Scientist: The target is a HEPN domain-containing protein from Paenibacillus, possibly just one domain of it: MENDFCYKIKNYRELAHYHMQLAYFMRNNHQFKTSLILCNLALTSIARALYIYEIRSNSSSQDTIFDDFLLLMHKAPNIDPEIADLVNRIDLLCYSEDGVTIDQKNTDKLIQKTADTLTMVSSKLILPKLK

The starting design is a 73-residue minibinder: SSEEKKEALEQIISAISLLVKEGNAGLLSKKEVKKAAKAIVKEFISNNDDLDEEEKEEVKEALKKLLKKADKQ

Folding the sequences together gives this model.
Amino acid sequence: MENDFCYKIKNYRELAHYHMQLAYFMRNNHQFKTSLILCNLALTSIARALYIYEIRSNSSSQDTIFDDFLLLMHKAPNIDPEIADLVNRIDLLCYSEDGVTIDQKNTDKLIQKTADTLTMVSSKLILPKLK
Amino acid sequence: SSEEKKEALEQIISAISLLVKEGNAGLLSKKEVKKAAKAIVKEFISNNDDLDEEEKEEVKEALKKLLKKADKQ
Repeated sequence: MENDFCYKIKNYRELAHYHMQLAYFMRNNHQFKTSLILCNLALTSIARALYIYEIRSNSSSQDTIFDDFLLLMHKAPNIDPEIADLVNRIDLLCYSEDGVTIDQKNTDKLIQKTADTLTMVSSKLILPKLK
Repeated sequence: SSEEKKEALEQIISAISLLVKEGNAGLLSKKEVKKAAKAIVKEFISNNDDLDEEEKEEVKEALKKLLKKADKQ
């Protein structure tokens, strides 16, 4: 039971890191919106890890894990509001119908905020070693 | 350049294929995968305004094929 939660938390933390690496790759290839989409997925993954870590319950969290990130934030008010603000900003830039152009300077700023957020949240996930 | 465009297309197809695999593994919802994949393709098409209608259709068809694999269980 405890090992199942630890594996889920570890998987979401690793997923967040992997999406962040892809975000850097896409930014270097001038795919700025794609880079930010990957940042958003990284933030959603680390928020899921934090949510599981804080509730430490298997059965009730499964439906919440797949919810939209904004809905996840409403169900788990203990998640840092700065994370929710960042996700909302990126979501509007990436999925807004108004055709907002995303330049490199804005992309780099948001990538850095995402990386800082992932580091901060990862430091809160104190997990026993898994066998 | 044509070489850079081809490489960029291969990169977004690889990224979308990964997202599909993560959705099939239960790490991402199908809604998240579809939303992200569609936005990635939309940006690629927008950044490559020299694509003719046949090339655009080939990209969109490749997306459909990748997303159909996400629906198979």

How does it sit?

Colleague: Two helices and their connecting loop meet the target. Binder Gln11, Leu18, Leu19, Glu22 and Leu28 lie against a helical surface including target Phe25, Tyr18, Leu41 and His19. On the binder's second helix, Glu32 and Lys35 form salt bridges, and Glu43 hydrogen-bonds to target residues 32 to 34. Every structure and outcome here is computed, not measured, with effects judged by comparing predicted interfaces.

Scientist: Each step mutates the best binder so far, the reference. What about tyrosine in place of Ile12, which grazes target Met26, and arginine in place of Glu43?

Colleague: Computed binding drops sharply, and no reliable pose emerges. Arginine probably cannot replace an acid that accepts backbone hydrogen bonds beside target Lys33.

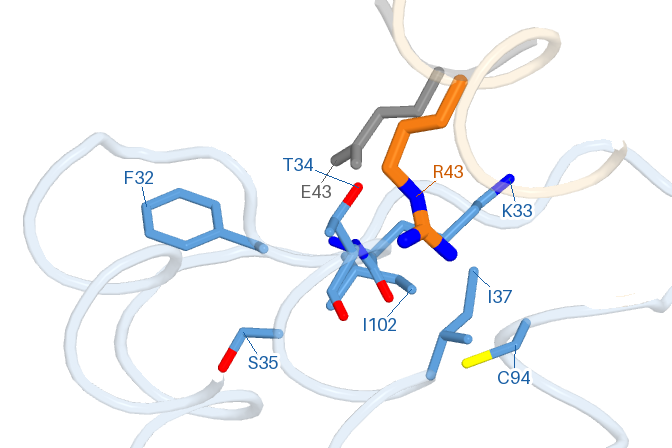
Arginine at binder position 43, overlaid on the earlier pose near target Phe32, Lys33 and Thr34, with the old side chain gray, the new orange and target residues blue. Only one of the repeated predictions is pictured each time, with dashes for its possible hydrogen bonds; the text goes by what most predictions agree on, which may be fewer bonds.

Scientist: And that arginine with glutamine in place of Glu32, the partner of target Arg48?

Colleague: Again a far poorer predicted binder, with no trustworthy pose. The shared arginine is the likely culprit, though neither step isolates it.

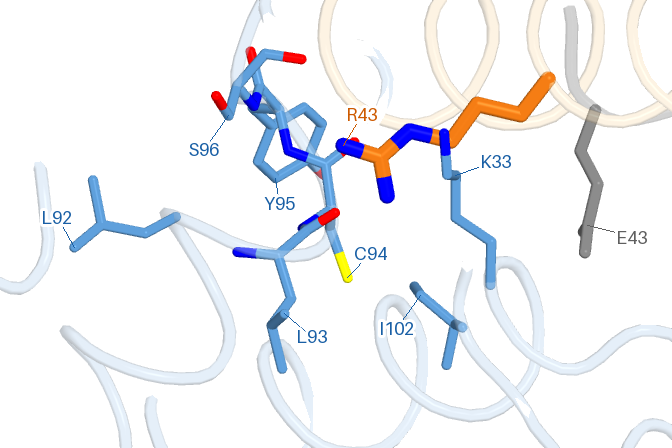
Arginine at binder position 43, overlaid on the earlier pose near target Lys33, Cys94 and Tyr95.

Scientist: Methionine in place of Gln11, on target Phe25, and alanine in place of Lys35, which pairs with target Asp91 and touches Tyr95?

Colleague: Predicted affinity is essentially unchanged. Methionine adds target Met26 and Asn29, while alanine keeps only Tyr95. The salt bridge may be dispensable, or the new packing may compensate.

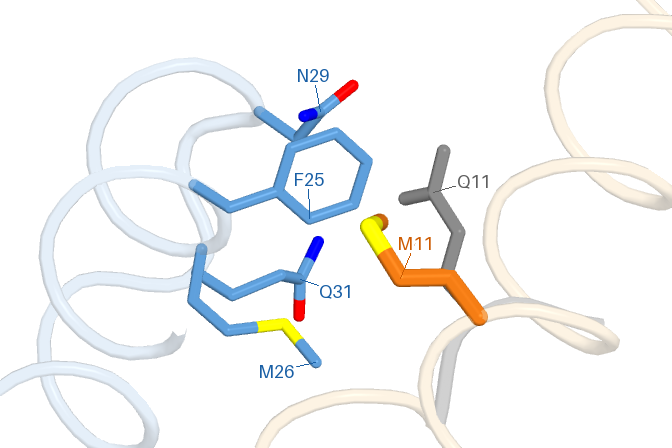
Methionine at binder position 11, with target Phe25, Met26 and Asn29.

Scientist: Glutamine in place of Glu22, which touches target Leu15 and hydrogen-bonds to His19, plus valine in place of Ile45, which has no lasting contact?

Colleague: The modelled interface deteriorates. Glutamine keeps target Leu15 but loses His19, suggesting that the histidine prefers an acidic partner. Valine makes no lasting contact either.

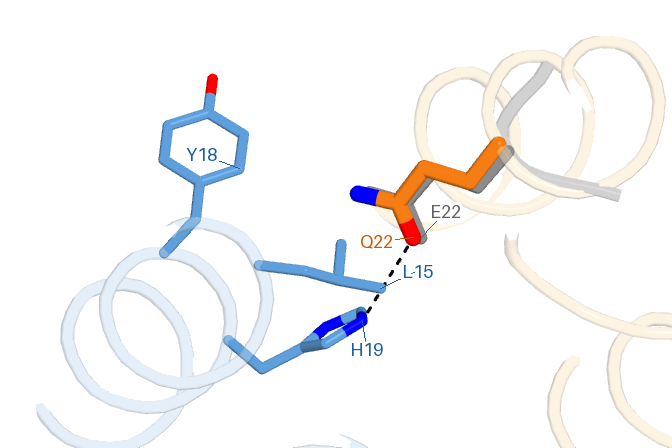
Glutamine at binder position 22, with target Leu15, Tyr18 and His19.

Scientist: Threonine in place of loop residue Ser29, which brushes target Phe66, and glycine in place of Ala39, on target Tyr95?

Colleague: Computed binding goes up, making this the reference. Threonine skims target Arg48, glycine skims Lys33, Ile37 and Tyr95, and binder Leu27 gains target Leu15. Perhaps the binder settles closer, but such faint contacts explain little.

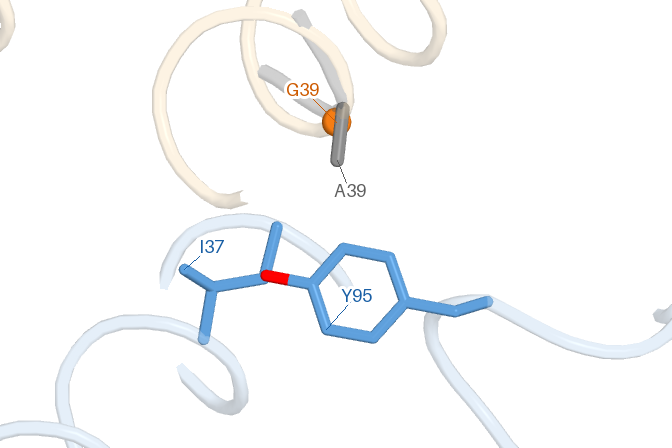
Glycine at binder position 39, with target Ile37 and Tyr95.

Scientist: Then phenylalanine in place of that Gly39, and glycine in place of Asn47, which grazes target His30 and Gln31?

Colleague: These are predicted to destabilize the complex greatly. The ring packs against target Lys33, Ile37, Cys94 and Tyr95, but binder Leu19 loses target Leu41 and the Asp91 salt bridge breaks. The ring may prop the surfaces apart, while glycine, now out of contact, may weaken its helix.

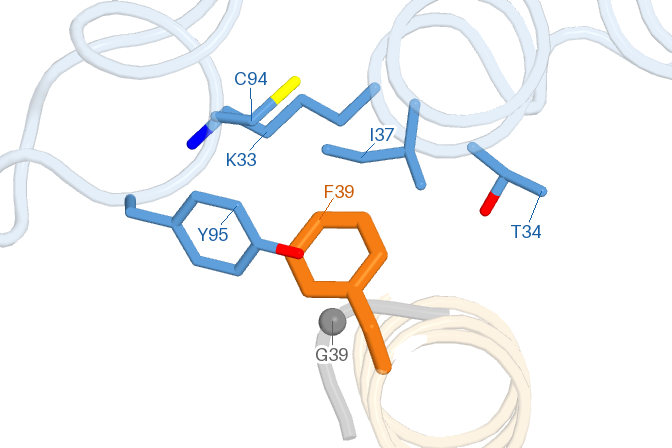
Phenylalanine at binder position 39, with target Lys33, Ile37, Cys94 and Tyr95.

Scientist: Methionine in place of Ala36, lightly touching target Ile37, Leu41 and Tyr95, and asparagine in place of the hydrogen-bonding Glu43?

Colleague: Predicted affinity is much lower. Methionine packs against target Ile37 and Leu41, and asparagine bonds to Gln31 and Thr34. However, the charge and backbone hydrogen bonds are gone, which probably outweighs the added packing.

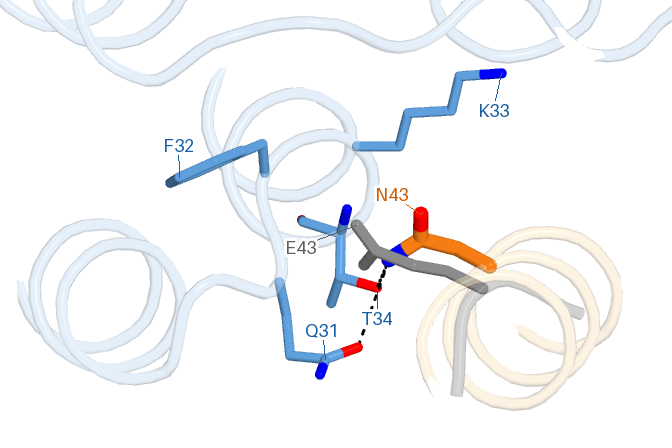
Asparagine at binder position 43, with target Gln31, Phe32, Lys33 and Thr34.

Scientist: Leucine in place of Ala15, which skims target Leu22 and Met26, and aspartate in place of Glu43?

Colleague: The modelled interface improves, and both mutations enter the reference. Leucine reaches target Leu38, plausibly filling a hydrophobic gap. Aspartate makes fewer backbone bonds, but keeps the charge beside target Lys33 and still holds Thr34.

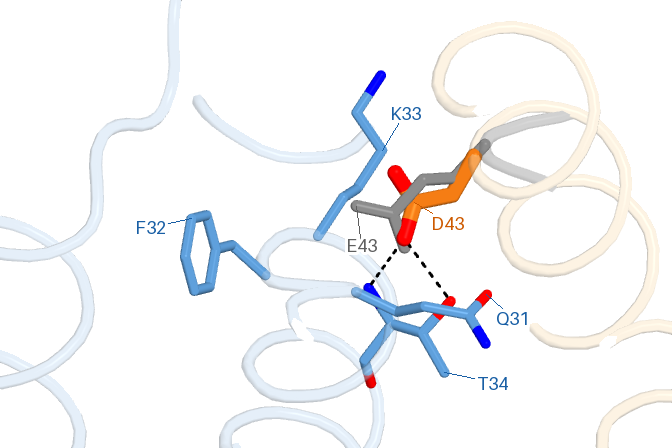
Aspartate at binder position 43, with target Gln31, Phe32, Lys33 and Thr34.

Scientist: What about serine in place of Thr29, now on target Met73, and glutamate in place of Asp43, on target Thr34?

Colleague: Computed binding holds level, so the reference stays. Serine bonds to the backbone of target Asp67, and glutamate recovers its earlier bonds. Either acid seems to serve, hinting that binder Leu15 drove the previous gain.

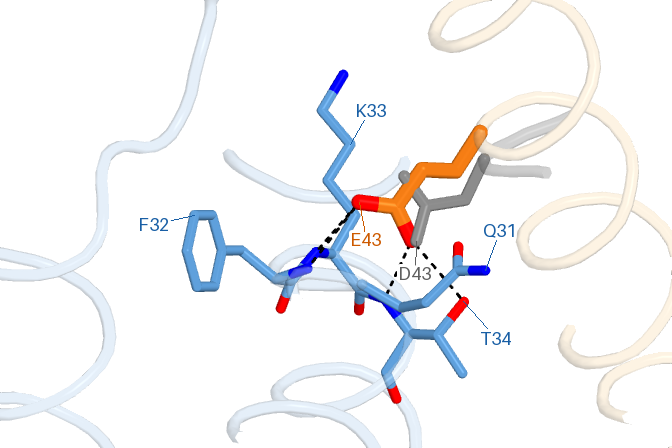
Glutamate at binder position 43, with target Gln31, Phe32, Lys33 and Thr34.

Scientist: Tyrosine in place of both Gln11, on target Phe25, and Leu15, on target Leu38?

Colleague: That is a far poorer predicted binder. Position 11 keeps Phe25, but position 15 trades Leu38 for target Leu22, and packing against target His19 and Leu41 is lost at binder positions 19, 22 and 28. The rings may displace the first helix.

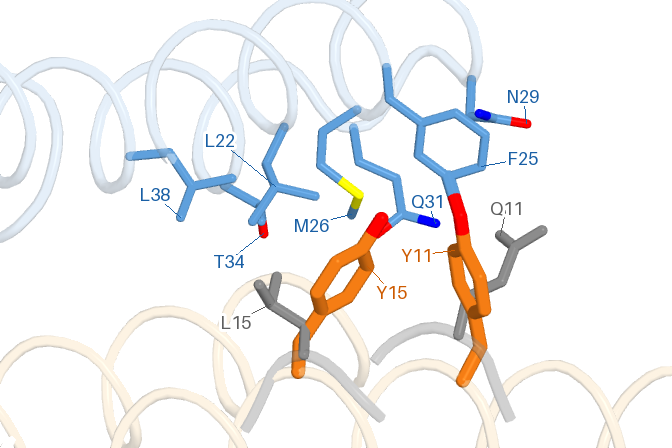
Tyrosines at binder positions 11 and 15, with target Leu22, Phe25 and Leu38.

Scientist: Glutamate in place of Gln11, and methionine in place of Leu27, which lies against target Tyr12 and Leu15 and makes backbone hydrogen bonds with Tyr12 and Arg48?

Colleague: Predicted affinity hardly moves. Glutamate keeps target Phe25 and bonds to Asn29. Methionine adds target Asn11 but lacks the backbone bonds, so gains and losses may cancel.

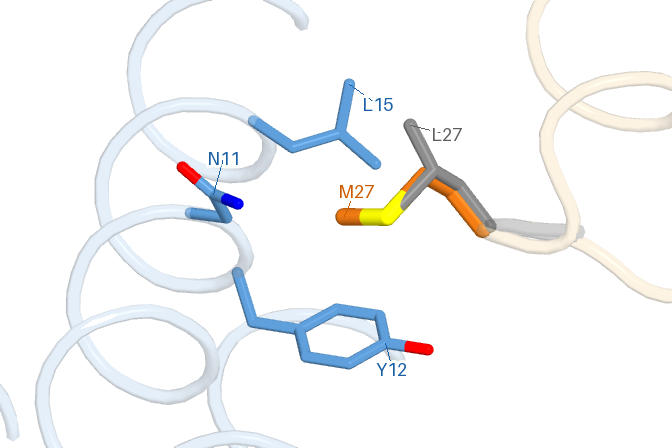
Methionine at binder position 27, with target Asn11, Tyr12 and Leu15.

Scientist: Phenylalanine in place of Leu28, on target His19, and asparagine in place of Phe44, which brushes target Gln31?

Colleague: Computed binding goes down. The new ring touches target Leu15, His19, Leu41 and Thr44, and asparagine bonds to Thr34, but binder Glu22 loses target Leu15. Crowding is possible, as is a weaker binder core without Phe44.

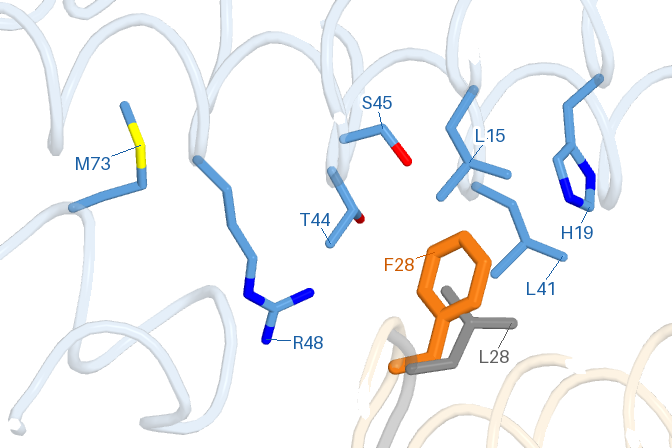
Phenylalanine at binder position 28, with target Leu15, His19, Leu41 and Thr44.

Scientist: Glutamine in place of Lys35, the partner of target Asp91, and arginine in place of Ile40, on target Thr34?

Colleague: The modelled interface deteriorates badly, leaving no dependable pose. Losing Lys35 was tolerated earlier, so I suspect the long, charged arginine in a close-fitting site.

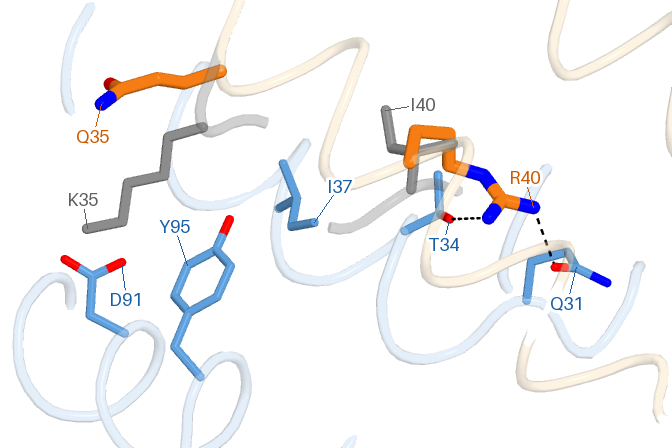
Glutamine at binder position 35 and arginine at 40, with target Thr34, Ile37, Asp91 and Tyr95.

Scientist: Tyrosine in place of Leu15, on target Leu38, and histidine in place of Leu18, on target Tyr18?

Colleague: Predicted affinity is lower. Both contacts survive, and tyrosine adds target Leu22 and a bond to His19. Yet binder Leu19 and Leu28 lose their partners, as in the other step with this tyrosine, suggesting it is too bulky.

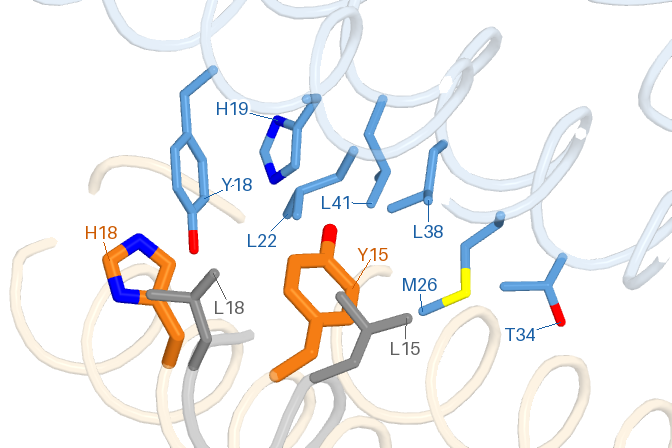
Tyrosine at binder position 15 and histidine at 18, with target Tyr18, His19, Leu22 and Leu38.

Scientist: Isoleucine in place of Ala36, near target Ile37 and Leu41, and tyrosine in place of Asn47, near target His30?

Colleague: The pair is predicted to destabilize the complex. Both pack against those neighbors, but binder Leu19 loses target Leu41, while Glu22 and Leu28 lose packing against target His19. The extra bulk seems to disturb the existing fit.

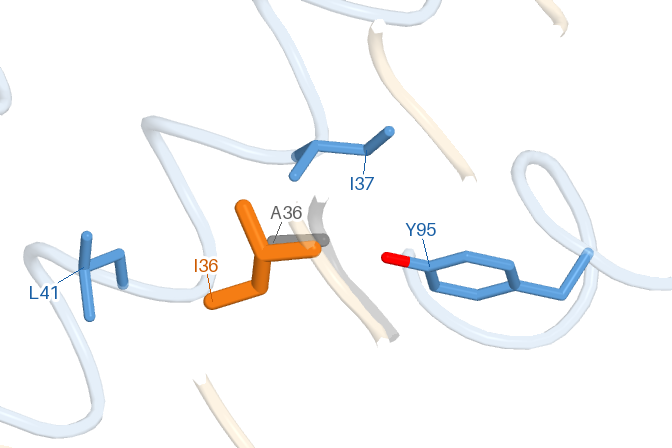
Isoleucine at binder position 36, with target Ile37, Leu41 and Tyr95.

Scientist: Asparagine in place of Leu18, on target Tyr18, and methionine in place of Leu27, on target Tyr12 and Leu15?

Colleague: Computed binding stays about the same. Asparagine hydrogen-bonds to Tyr18, perhaps replacing the lost packing. Methionine again adds target Asn11, though binder Leu28 leaves target His19.

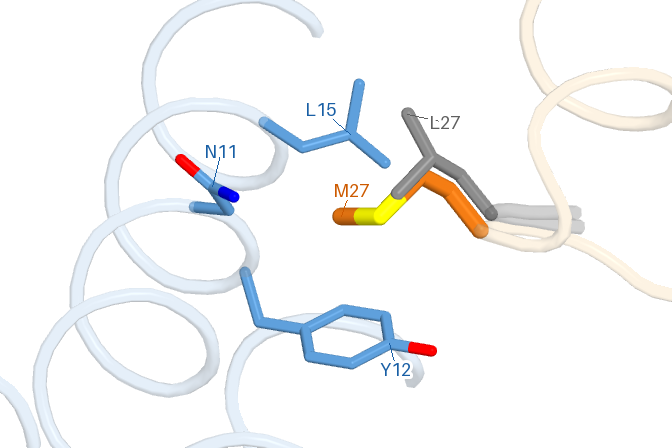
Methionine at binder position 27, with target Asn11, Tyr12 and Leu15.

Scientist: Tryptophan in place of that same Leu27, and valine in place of Ile40, on target Thr34?

Colleague: It is a comparable predicted binder. Tryptophan lies against target Asn11 and Tyr12, and valine keeps Thr34. The loop position apparently has room to spare.

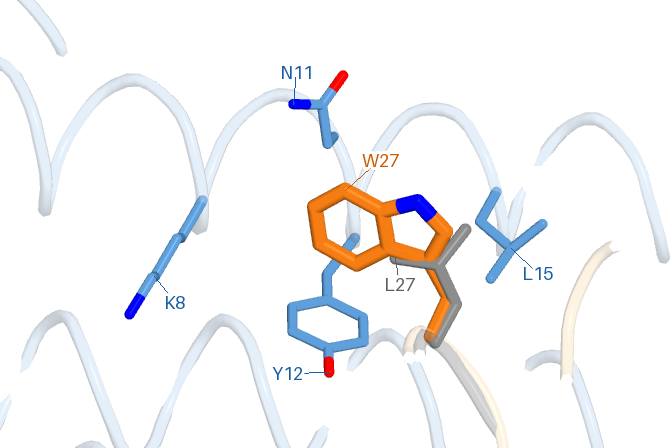
Tryptophan at binder position 27, with target Lys8, Asn11, Tyr12 and Leu15.

Scientist: Leucine in place of Glu22 and tyrosine in place of Asp43, which bond to target His19 and Thr34 respectively?

Colleague: Computed binding falls steeply. Leucine touches only target Leu15, and tyrosine rests against Gln31 and Lys33. Packing probably cannot substitute for the hydrogen bonds both acids supplied.

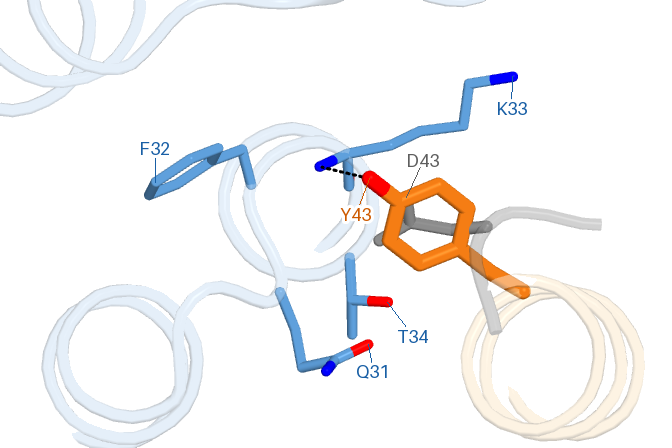
Tyrosine at binder position 43, with target Gln31, Phe32, Lys33 and Thr34.

Scientist: Threonine in place of Leu28, on target His19, and alanine in place of Lys42, which grazes target Glu97?

Colleague: The modelled interface is much the same. Threonine skims target Arg48 and Met73, alanine has no lasting contact, and binder Lys35 gains a backbone bond with target Tyr95. Neither original side chain looks essential.

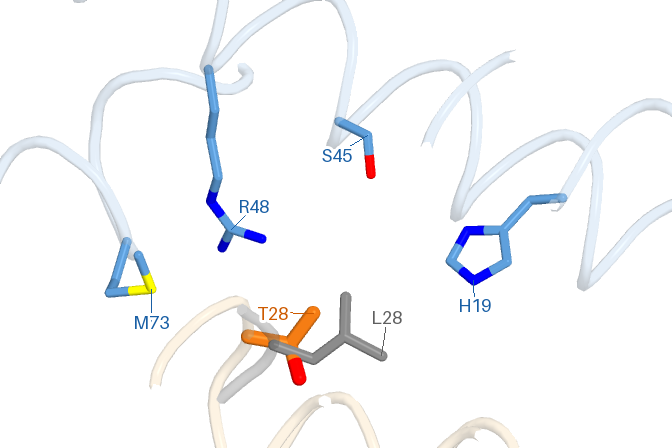
Threonine at binder position 28, with target His19, Arg48 and Met73.

Scientist: Which design is best overall?

Colleague: The reference carrying Leu15, Thr29, Gly39 and Asp43, a far better predicted binder than the start, with a confidently modelled interface: SSEEKKEALEQIISLISLLVKEGNAGLLTKKEVKKAAKGIVKDFISNNDDLDEEEKEEVKEALKKLLKKADKQ

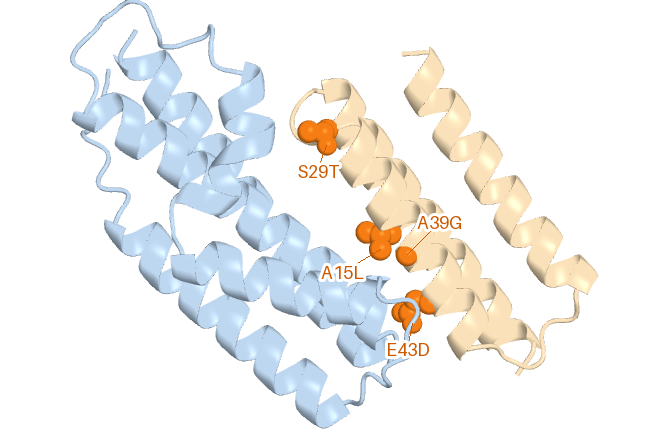
The final complex, with the target pale blue, the binder pale orange and side chains that differ from the start as orange spheres.

Scientist: So what does this target want?

Colleague: The predictions favor acids at binder position 43, for target Lys33 and Thr34, and at 22, for target His19. They favor leucine at 15 against target Leu38, small residues at 36 and 39, and isoleucine or valine at 40. The best design also keeps binder Leu19 on target Leu41 and salt bridges from Glu32 and Lys35, though their individual worth is unsettled. Binder positions 11, 18, 27 and 29 look more forgiving. Mutations came in pairs, so blame is inferred, but the predictions argue against removing the acid at 22 or 43, arginine at 40, and aromatic rings at 15, 28 or 39, where added contacts came at the expense of existing ones.